Designing a minibinder for an ArsR family regulator

Our target is an ArsR family transcriptional regulator from Actinomycetes.

Target sequence: MYRHAGLLTEAGVLEVADERRVHGAVERHYRLRRERAVIDDEGAAGMSLADHRRGFAAALAALHAGFTAYLARPGAEPATDPAGYRQGTVWLNQAEIADLAAVLHRVFAAGTEHRGTAGRRPYLLSPIFFPVEDPVD

Starting binder: RPLEVLEEGDNYSAFRAEDEDGEEIYLHAFFLDPDDTDEEIFARFADAPEDADEILLVLTREDGERLFVPLEVSRRYRRR

Folding the sequences together gives this model.
Amino acid sequence: MYRHAGLLTEAGVLEVADERRVHGAVERHYRLRRERAVIDDEGAAGMSLADHRRGFAAALAALHAGFTAYLARPGAEPATDPAGYRQGTVWLNQAEIADLAAVLHRVFAAGTEHRGTAGRRPYLLSPIFFPVEDPVD
Amino acid sequence: RPLEVLEEGDNYSAFRAEDEDGEEIYLHAFFLDPDDTDEEIFARFADAPEDADEILLVLTREDGERLFVPLEVSRRYRRR
Repeated sequence: MYRHAGLLTEAGVLEVADERRVHGAVERHYRLRRERAVIDDEGAAGMSLADHRRGFAAALAALHAGFTAYLARPGAEPATDPAGYRQGTVWLNQAEIADLAAVLHRVFAAGTEHRGTAGRRPYLLSPIFFPVEDPVD
Repeated sequence: RPLEVLEEGDNYSAFRAEDEDGEEIYLHAFFLDPDDTDEEIFARFADAPEDADEILLVLTREDGERLFVPLEVSRRYRRR
């Protein structure tokens, strides 16, 4: 048994869907339990700054790899697809931050419900925002 | 075809598994240790195959506890 498969199975993230013998060896088929591969509210609140640093670095690395793969695809046309990666500083109060979060939540909820429907194409949507220091004089 | 572990390295594993609907998916798991630097993390993703349907981060904390953080990616355009 592979070490990482065993670790994920003990954690409940993978489960064995089927077993059979192939040439005298046991072969296992796995099913992903996506609901068990999430951090709940209590776990998220307990993440240290170091946890956040590693998670964010990995998210950026995955995003970079994904966009690089997109650019390598035949037919990629960033200006007309479109594809975007705008960054900017915006000044928001608490109510405006809540409004932003609500809009993003609705977009994600509706977008996942549209999976596989005709006339739609999948987009990687990775909203990133956090407070920055005010500019000094 | 049988669902299986496709690849396993020190900090990375690739799996062919099925989702709740029975669809075949390619899952990549990245294992991040407490002392990993940003440069090491970026290098892992630069070397990984780009055909994942889903990416899972497994963050090991200093006390040995593990956090499981999924990163969704767009479905692969080539699956066979």

All structures and binding effects here are model predictions, and experiments might show something different.

We begin with D36H, I41L and L59M. The binder's Asp36 makes a backbone hydrogen bond with target Arg53, Ile41 rests against target Arg54, Ala57 and Ala58, and Leu59 grazes target Met47, Asp51 and Arg54. This design is expected to be a weaker binder than the start. The model cannot place it reliably, so contacts offer no explanation.

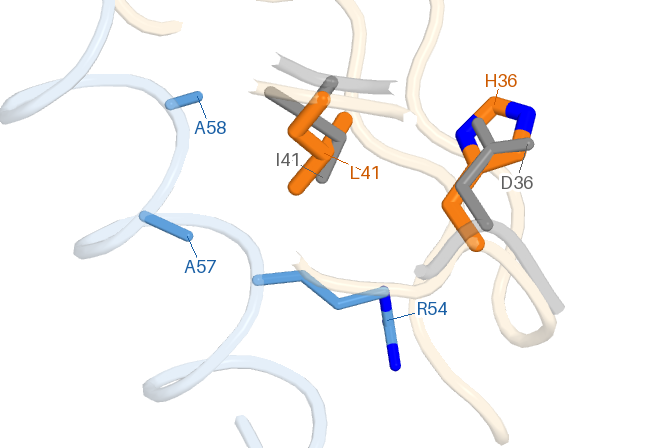
I41L and D36H near target Arg54, Ala57 and Ala58, with old side chains gray, new ones orange and target residues blue. Dashes in these pictures mark polar contacts in a single prediction; a bond that most other predictions lack is treated as absent in the text.

Next come L32Q, E50D and I55L. Binder Leu32 lies against target Arg54 and makes a backbone hydrogen bond with it, while Glu50 and Ile55 skim alanines on a target helix. The modelled interface deteriorates sharply, leaving no dependable pose. Replacing a hydrophobic leucine with polar glutamine may contribute.

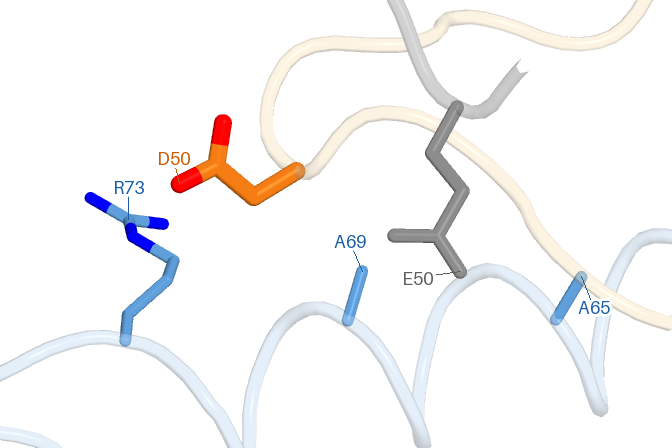
E50D, overlaid on the earlier pose, near target Ala65, Ala69 and Arg73.

Now take E20F, E50D and E54N. Binder Glu20 and Glu54 both form salt bridges with target Arg34, whereas Glu50 is peripheral. The combination is computed to be unfavorable. The binder shifts, with Phe20 brushing target Leu32, Asp50 meeting target Arg73 and Asn54 meeting target Ala62. Removing acidic partners of Arg34 is a plausible cause.

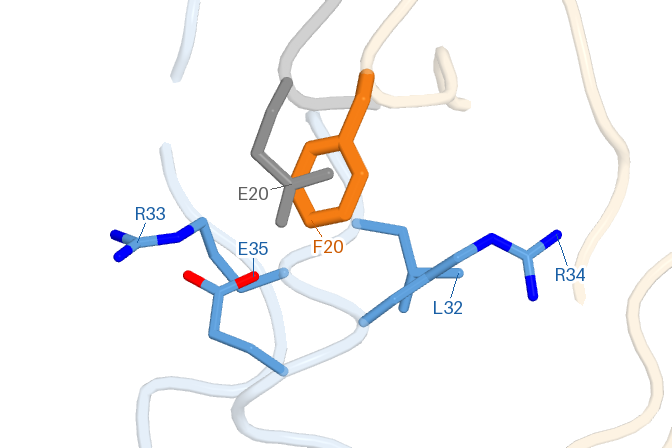
E20F beside target Leu32, Arg33, Arg34 and Glu35.

With L3T, I41Y and E50W, we revisit helix residues Ile41 and Glu50 and alter Leu3, which lightly touches target Arg28 through Tyr30. By the model, this design is less likely to bind. Thr3 hydrogen bonds to target Tyr30's backbone, Tyr41 keeps its neighbors, and Trp50 covers target alanines. But the binder's Asp36 loses its bond to target Arg53, so added bulk may disturb the fit.

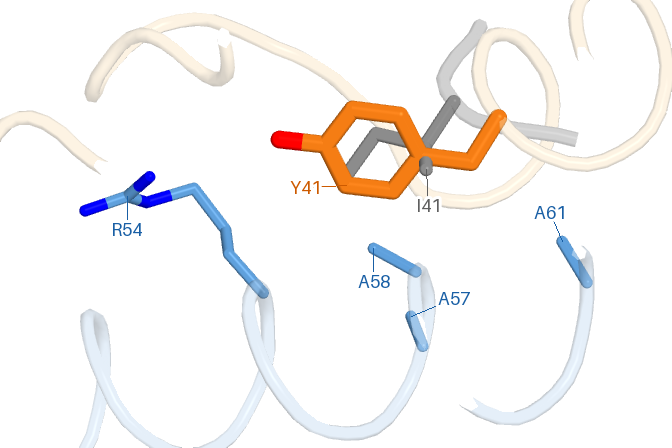
I41Y against target Arg54, Ala57, Ala58 and Ala61.

L59K, L67D and L71D change three strand leucines. Leu59 and Leu67 just reach target Met47 and Asp51, and Leu71 sits on target Ala59. We get a much weaker expected binder, with no trustworthy placement. Charges probably suit these sites poorly and could also disrupt the binder's fold.

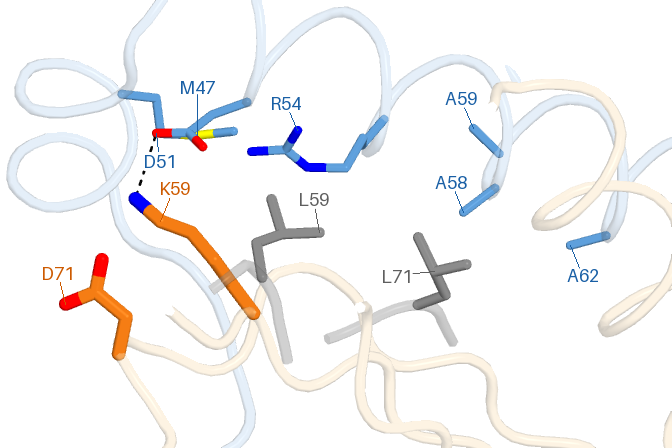
L59K and L71D near target Met47, Asp51, Arg54 and Ala59.

Still working from the start, we try E4W, D33E and E72F. Binder Glu4 lies near the similarly charged target Glu27, Asp33 has a backbone hydrogen bond with target Arg54, and Glu72 grazes target Leu124. The modelled interface improves, and this becomes the running best. Trp4 lies across target Arg28, His29 and Tyr30, while the other two positions keep their contacts. Trading repulsion for aromatic packing may explain the gain, though no substitution is isolated.

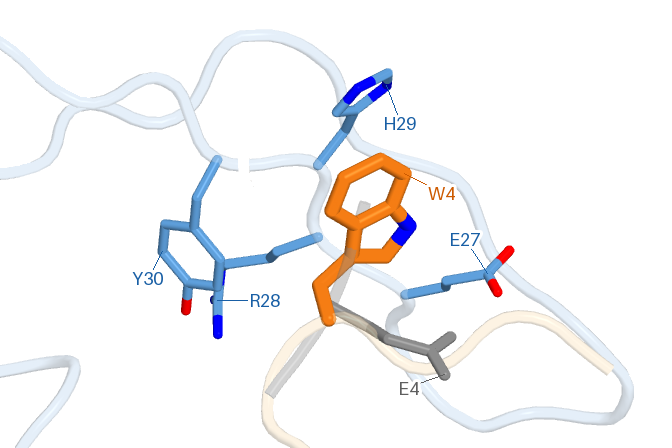
E4W beside target Glu27, Arg28, His29 and Tyr30.

On that background come V5I, P34E and F68W. Val5 contacts target Tyr2, Pro34 skims target Arg54, and Phe68 nestles among target Leu7, Leu8, Ala11, Val13 and Ala37. Together they are computed to be unfavorable. Ile5 loses steady contact, Glu34 stays marginal, and Trp68 gains a backbone bond to target Ile39 but leaves Val13 and Ala37. Tryptophan may be too large for this patch.

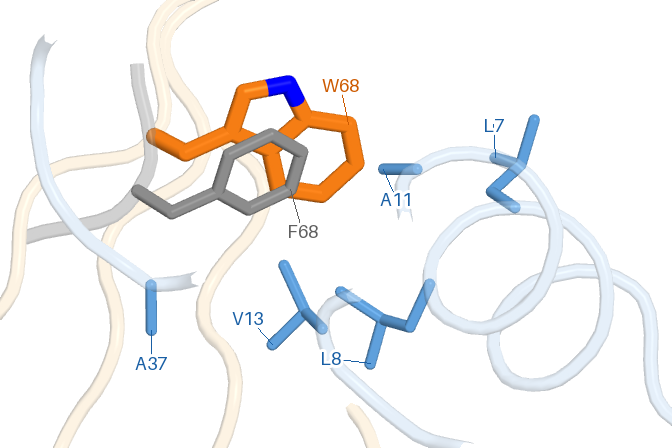
F68W among target Leu7, Leu8, Ala11, Val13 and Ala37.

L71M alone replaces the leucine resting on target Ala59. Predicted binding is essentially unchanged, and we keep leucine. Met71 only brushes target Ala62, suggesting that the Ala59 contact is dispensable.

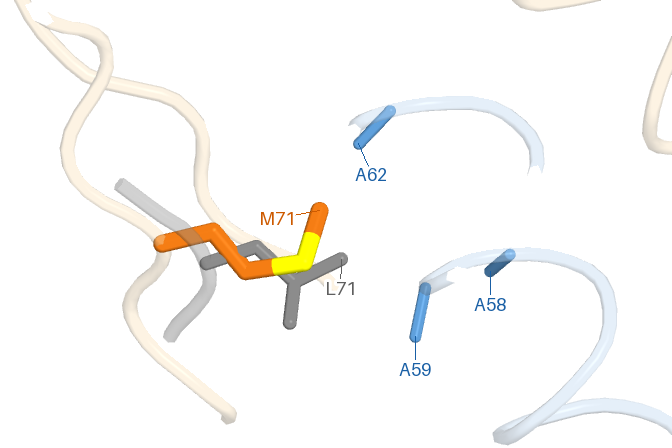
L71M near target Ala58, Ala59 and Ala62.

Consider E8L, E33M and E62M. Binder Glu8 hydrogen bonds to the backbone of target Arg3 and His4, Glu33 has a backbone bond with target Arg54, and Glu62 bonds to target Ser48 beside the acidic Asp51. The model rates this design less likely to bind. Both methionines retain backbone bonds, but the Ser48 bond disappears and Leu8 disengages. Lost hydrogen bonds probably outweigh any relief of repulsion.

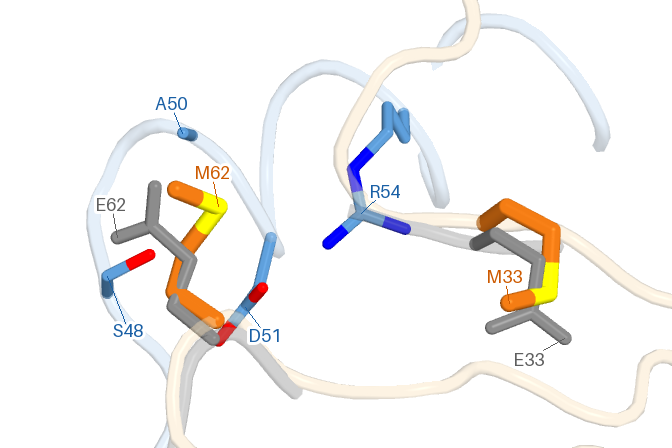
E62M and E33M near target Ser48, Ala50, Asp51 and Arg54.

F15R changes a strand residue whose ring contacts target His4, Ala5, Leu8 and Leu14. Here the modelled interface deteriorates. Arg15 reaches target Ala5 and Tyr30 but abandons the leucines, and binder Ser13 loses its bond to target His4. This largely nonpolar patch seems to prefer a ring to a charge.

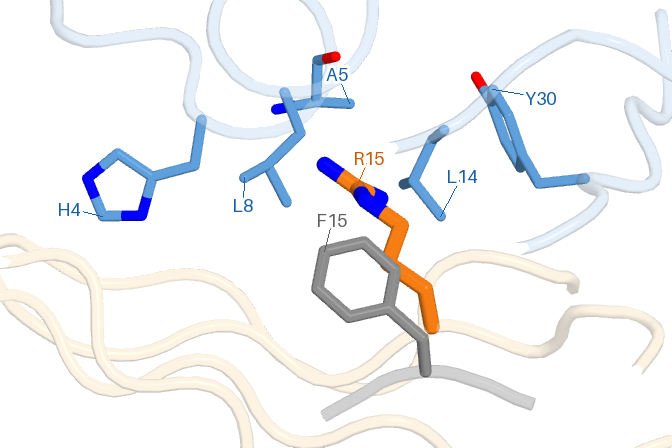
F15R among target His4, Ala5, Leu8, Leu14 and Tyr30.

L56K alters a strand leucine at the fringe of target Leu8, Val13 and Ala37. It is computed to be strongly unfavorable. The pose shifts, leaving Lys56 in faint contact with target Ile39, Asp40 and Met47. The cost of burying a charge may drive that rearrangement.

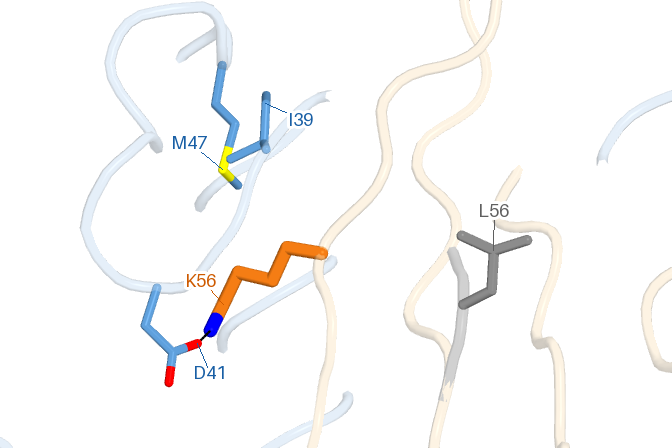
L56K near target Ile39, Asp41 and Met47, with the old binder overlaid on the new pose.

E18D shortens a residue whose backbone pairs with those of target Tyr30 and Leu32. The design is about equally likely to bind, by the model, so Glu18 stays. Asp18 preserves the pairing, which presumably depends little on side-chain length.

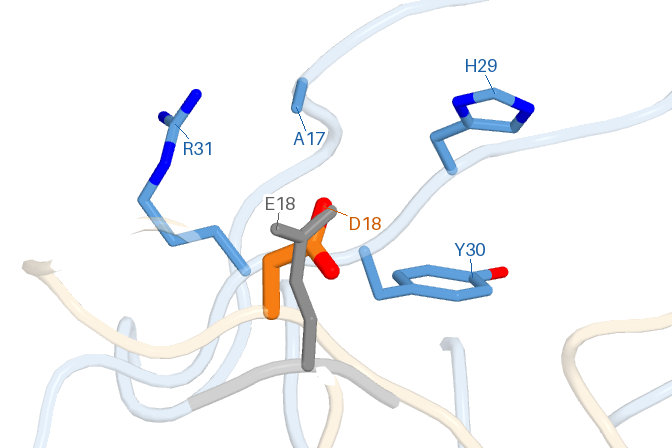
E18D beside target Ala17, His29, Tyr30 and Arg31.

P70D replaces a strand proline lying against target Ala37. This design is expected to be a stronger binder and becomes the running best. Asp70 forms a salt bridge with target Arg34 and a backbone hydrogen bond with Ala37. Both plausibly help, since proline offers neither a charge nor a backbone NH.

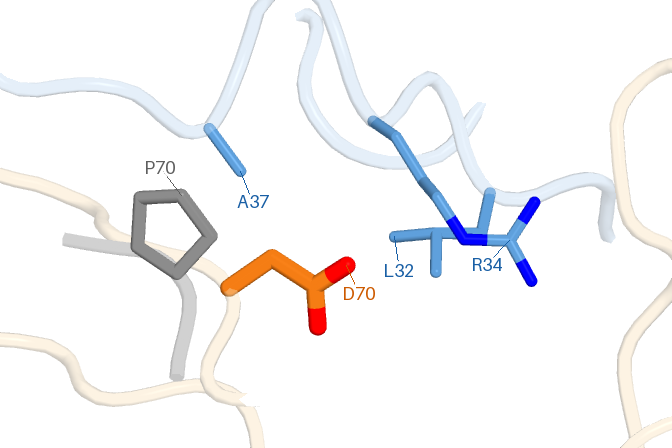
P70D near target Leu32, Arg34 and Ala37.

We turn to L3S, P49A and R61I. Leu3 now contacts target Glu27, Pro49 has no lasting partner, and Arg61 bonds to target Gly43's backbone while lying along target Gly46, Met47 and Asp51. The result is a weaker expected binder. Ser3 and Ala49 make only glancing contacts, and Ile61 retains just Asp51. Losing arginine's reach and hydrogen bond may be responsible.

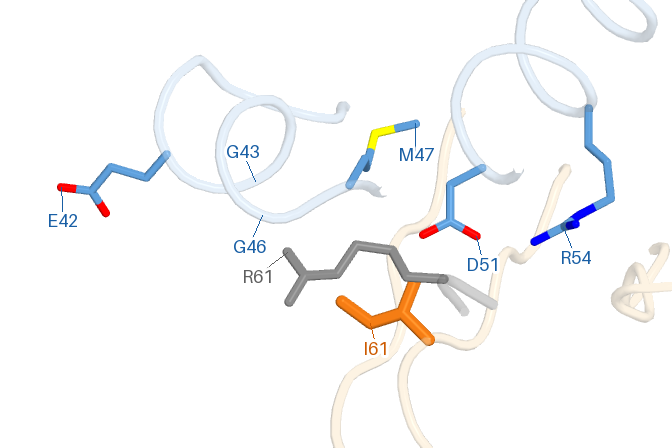
R61I near target Gly43, Gly46, Met47 and Asp51.

F45M changes a helix residue covering target Ala58, Ala61 and Ala62. It is computed to be roughly neutral and is not adopted. Met45 covers the same alanines, so a flexible hydrophobic chain apparently suffices.

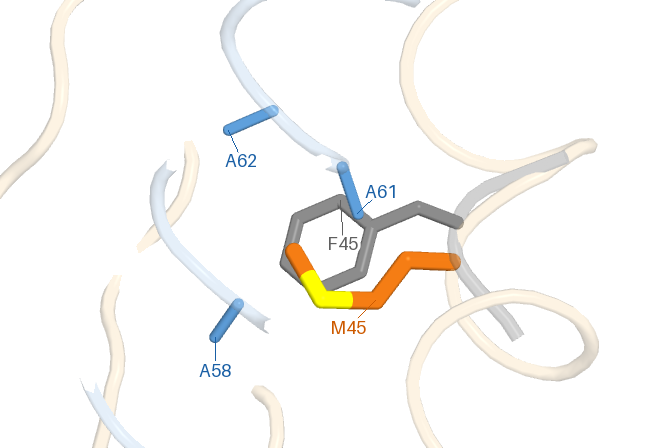
F45M against target Ala58, Ala61 and Ala62.

L3S by itself replaces the loop leucine touching target Glu27. The modelled interface fares about the same, and the running best stands. Ser3 makes a backbone hydrogen bond with Glu27, perhaps offsetting the lost packing.

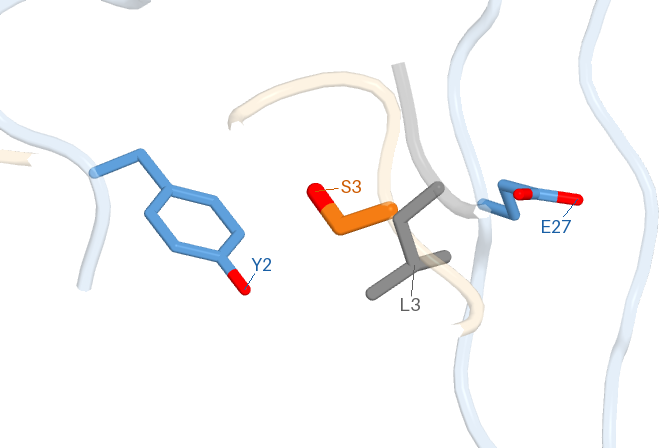
L3S near target Tyr2 and Glu27.

Now we combine L3S, F45M and P49A, changing the leucine by target Glu27, the phenylalanine over the target's alanines, and the unengaged proline. By the model, this design is more likely to bind, and all three are kept. Ser3 grazes Glu27, Met45 holds the alanines, and Ala49 skims target Ala65. Elsewhere, binder Tyr12 gains a backbone bond with target His4. Removing proline may relax the binder's helix, but P49A is never tested alone. The comparison also points to R61I as the earlier liability.

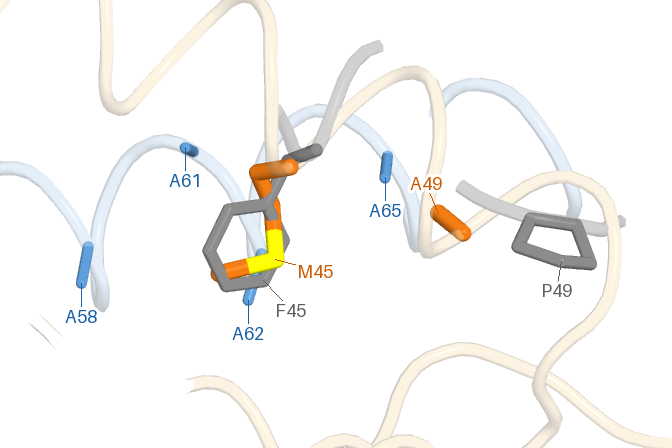
F45M and P49A near target Ala58, Ala61, Ala62 and Ala65.

That is our best design overall, carrying L3S, E4W, D33E, F45M, P49A, P70D and E72F. It is expected to be a much stronger binder than the start, and its interface is modelled with confidence.

Final binder: RPSWVLEEGDNYSAFRAEDEDGEEIYLHAFFLEPDDTDEEIFARMADAAEDADEILLVLTREDGERLFVDLFVSRRYRRR

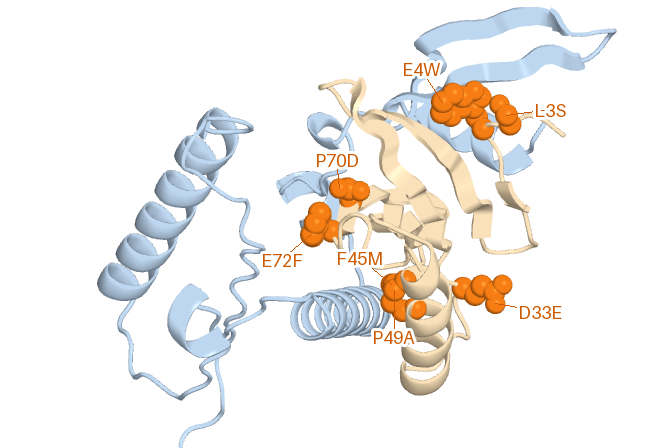
The final complex, with the target pale blue, the binder pale orange and substituted side chains as orange spheres.

So what does this target want? The predictions favor hydrophobic cover for the patch around target Leu8, supplied by binder Phe15, Leu56 and Phe68. Along the target's alanine-rich helix, they favor nonpolar binder residues such as Ile41, Phe42 and either methionine or phenylalanine at 45. Near target Glu27, they appear to prefer an aromatic residue to an acid at binder position 4.

Around that packing, they favor acids at binder positions 19, 20, 54 and 70 facing target Arg34, hydrogen bonding side chains at binder 8, 13 and 61, and backbone pairing at binder 18 and 70. They disfavor positive charges at binder 15 and 56. Less certainly, because those substitutions come in groups, they also disfavor charging the other strand leucines, enlarging Ile41 or Phe68, and exchanging hydrogen bonding side chains for hydrophobic ones.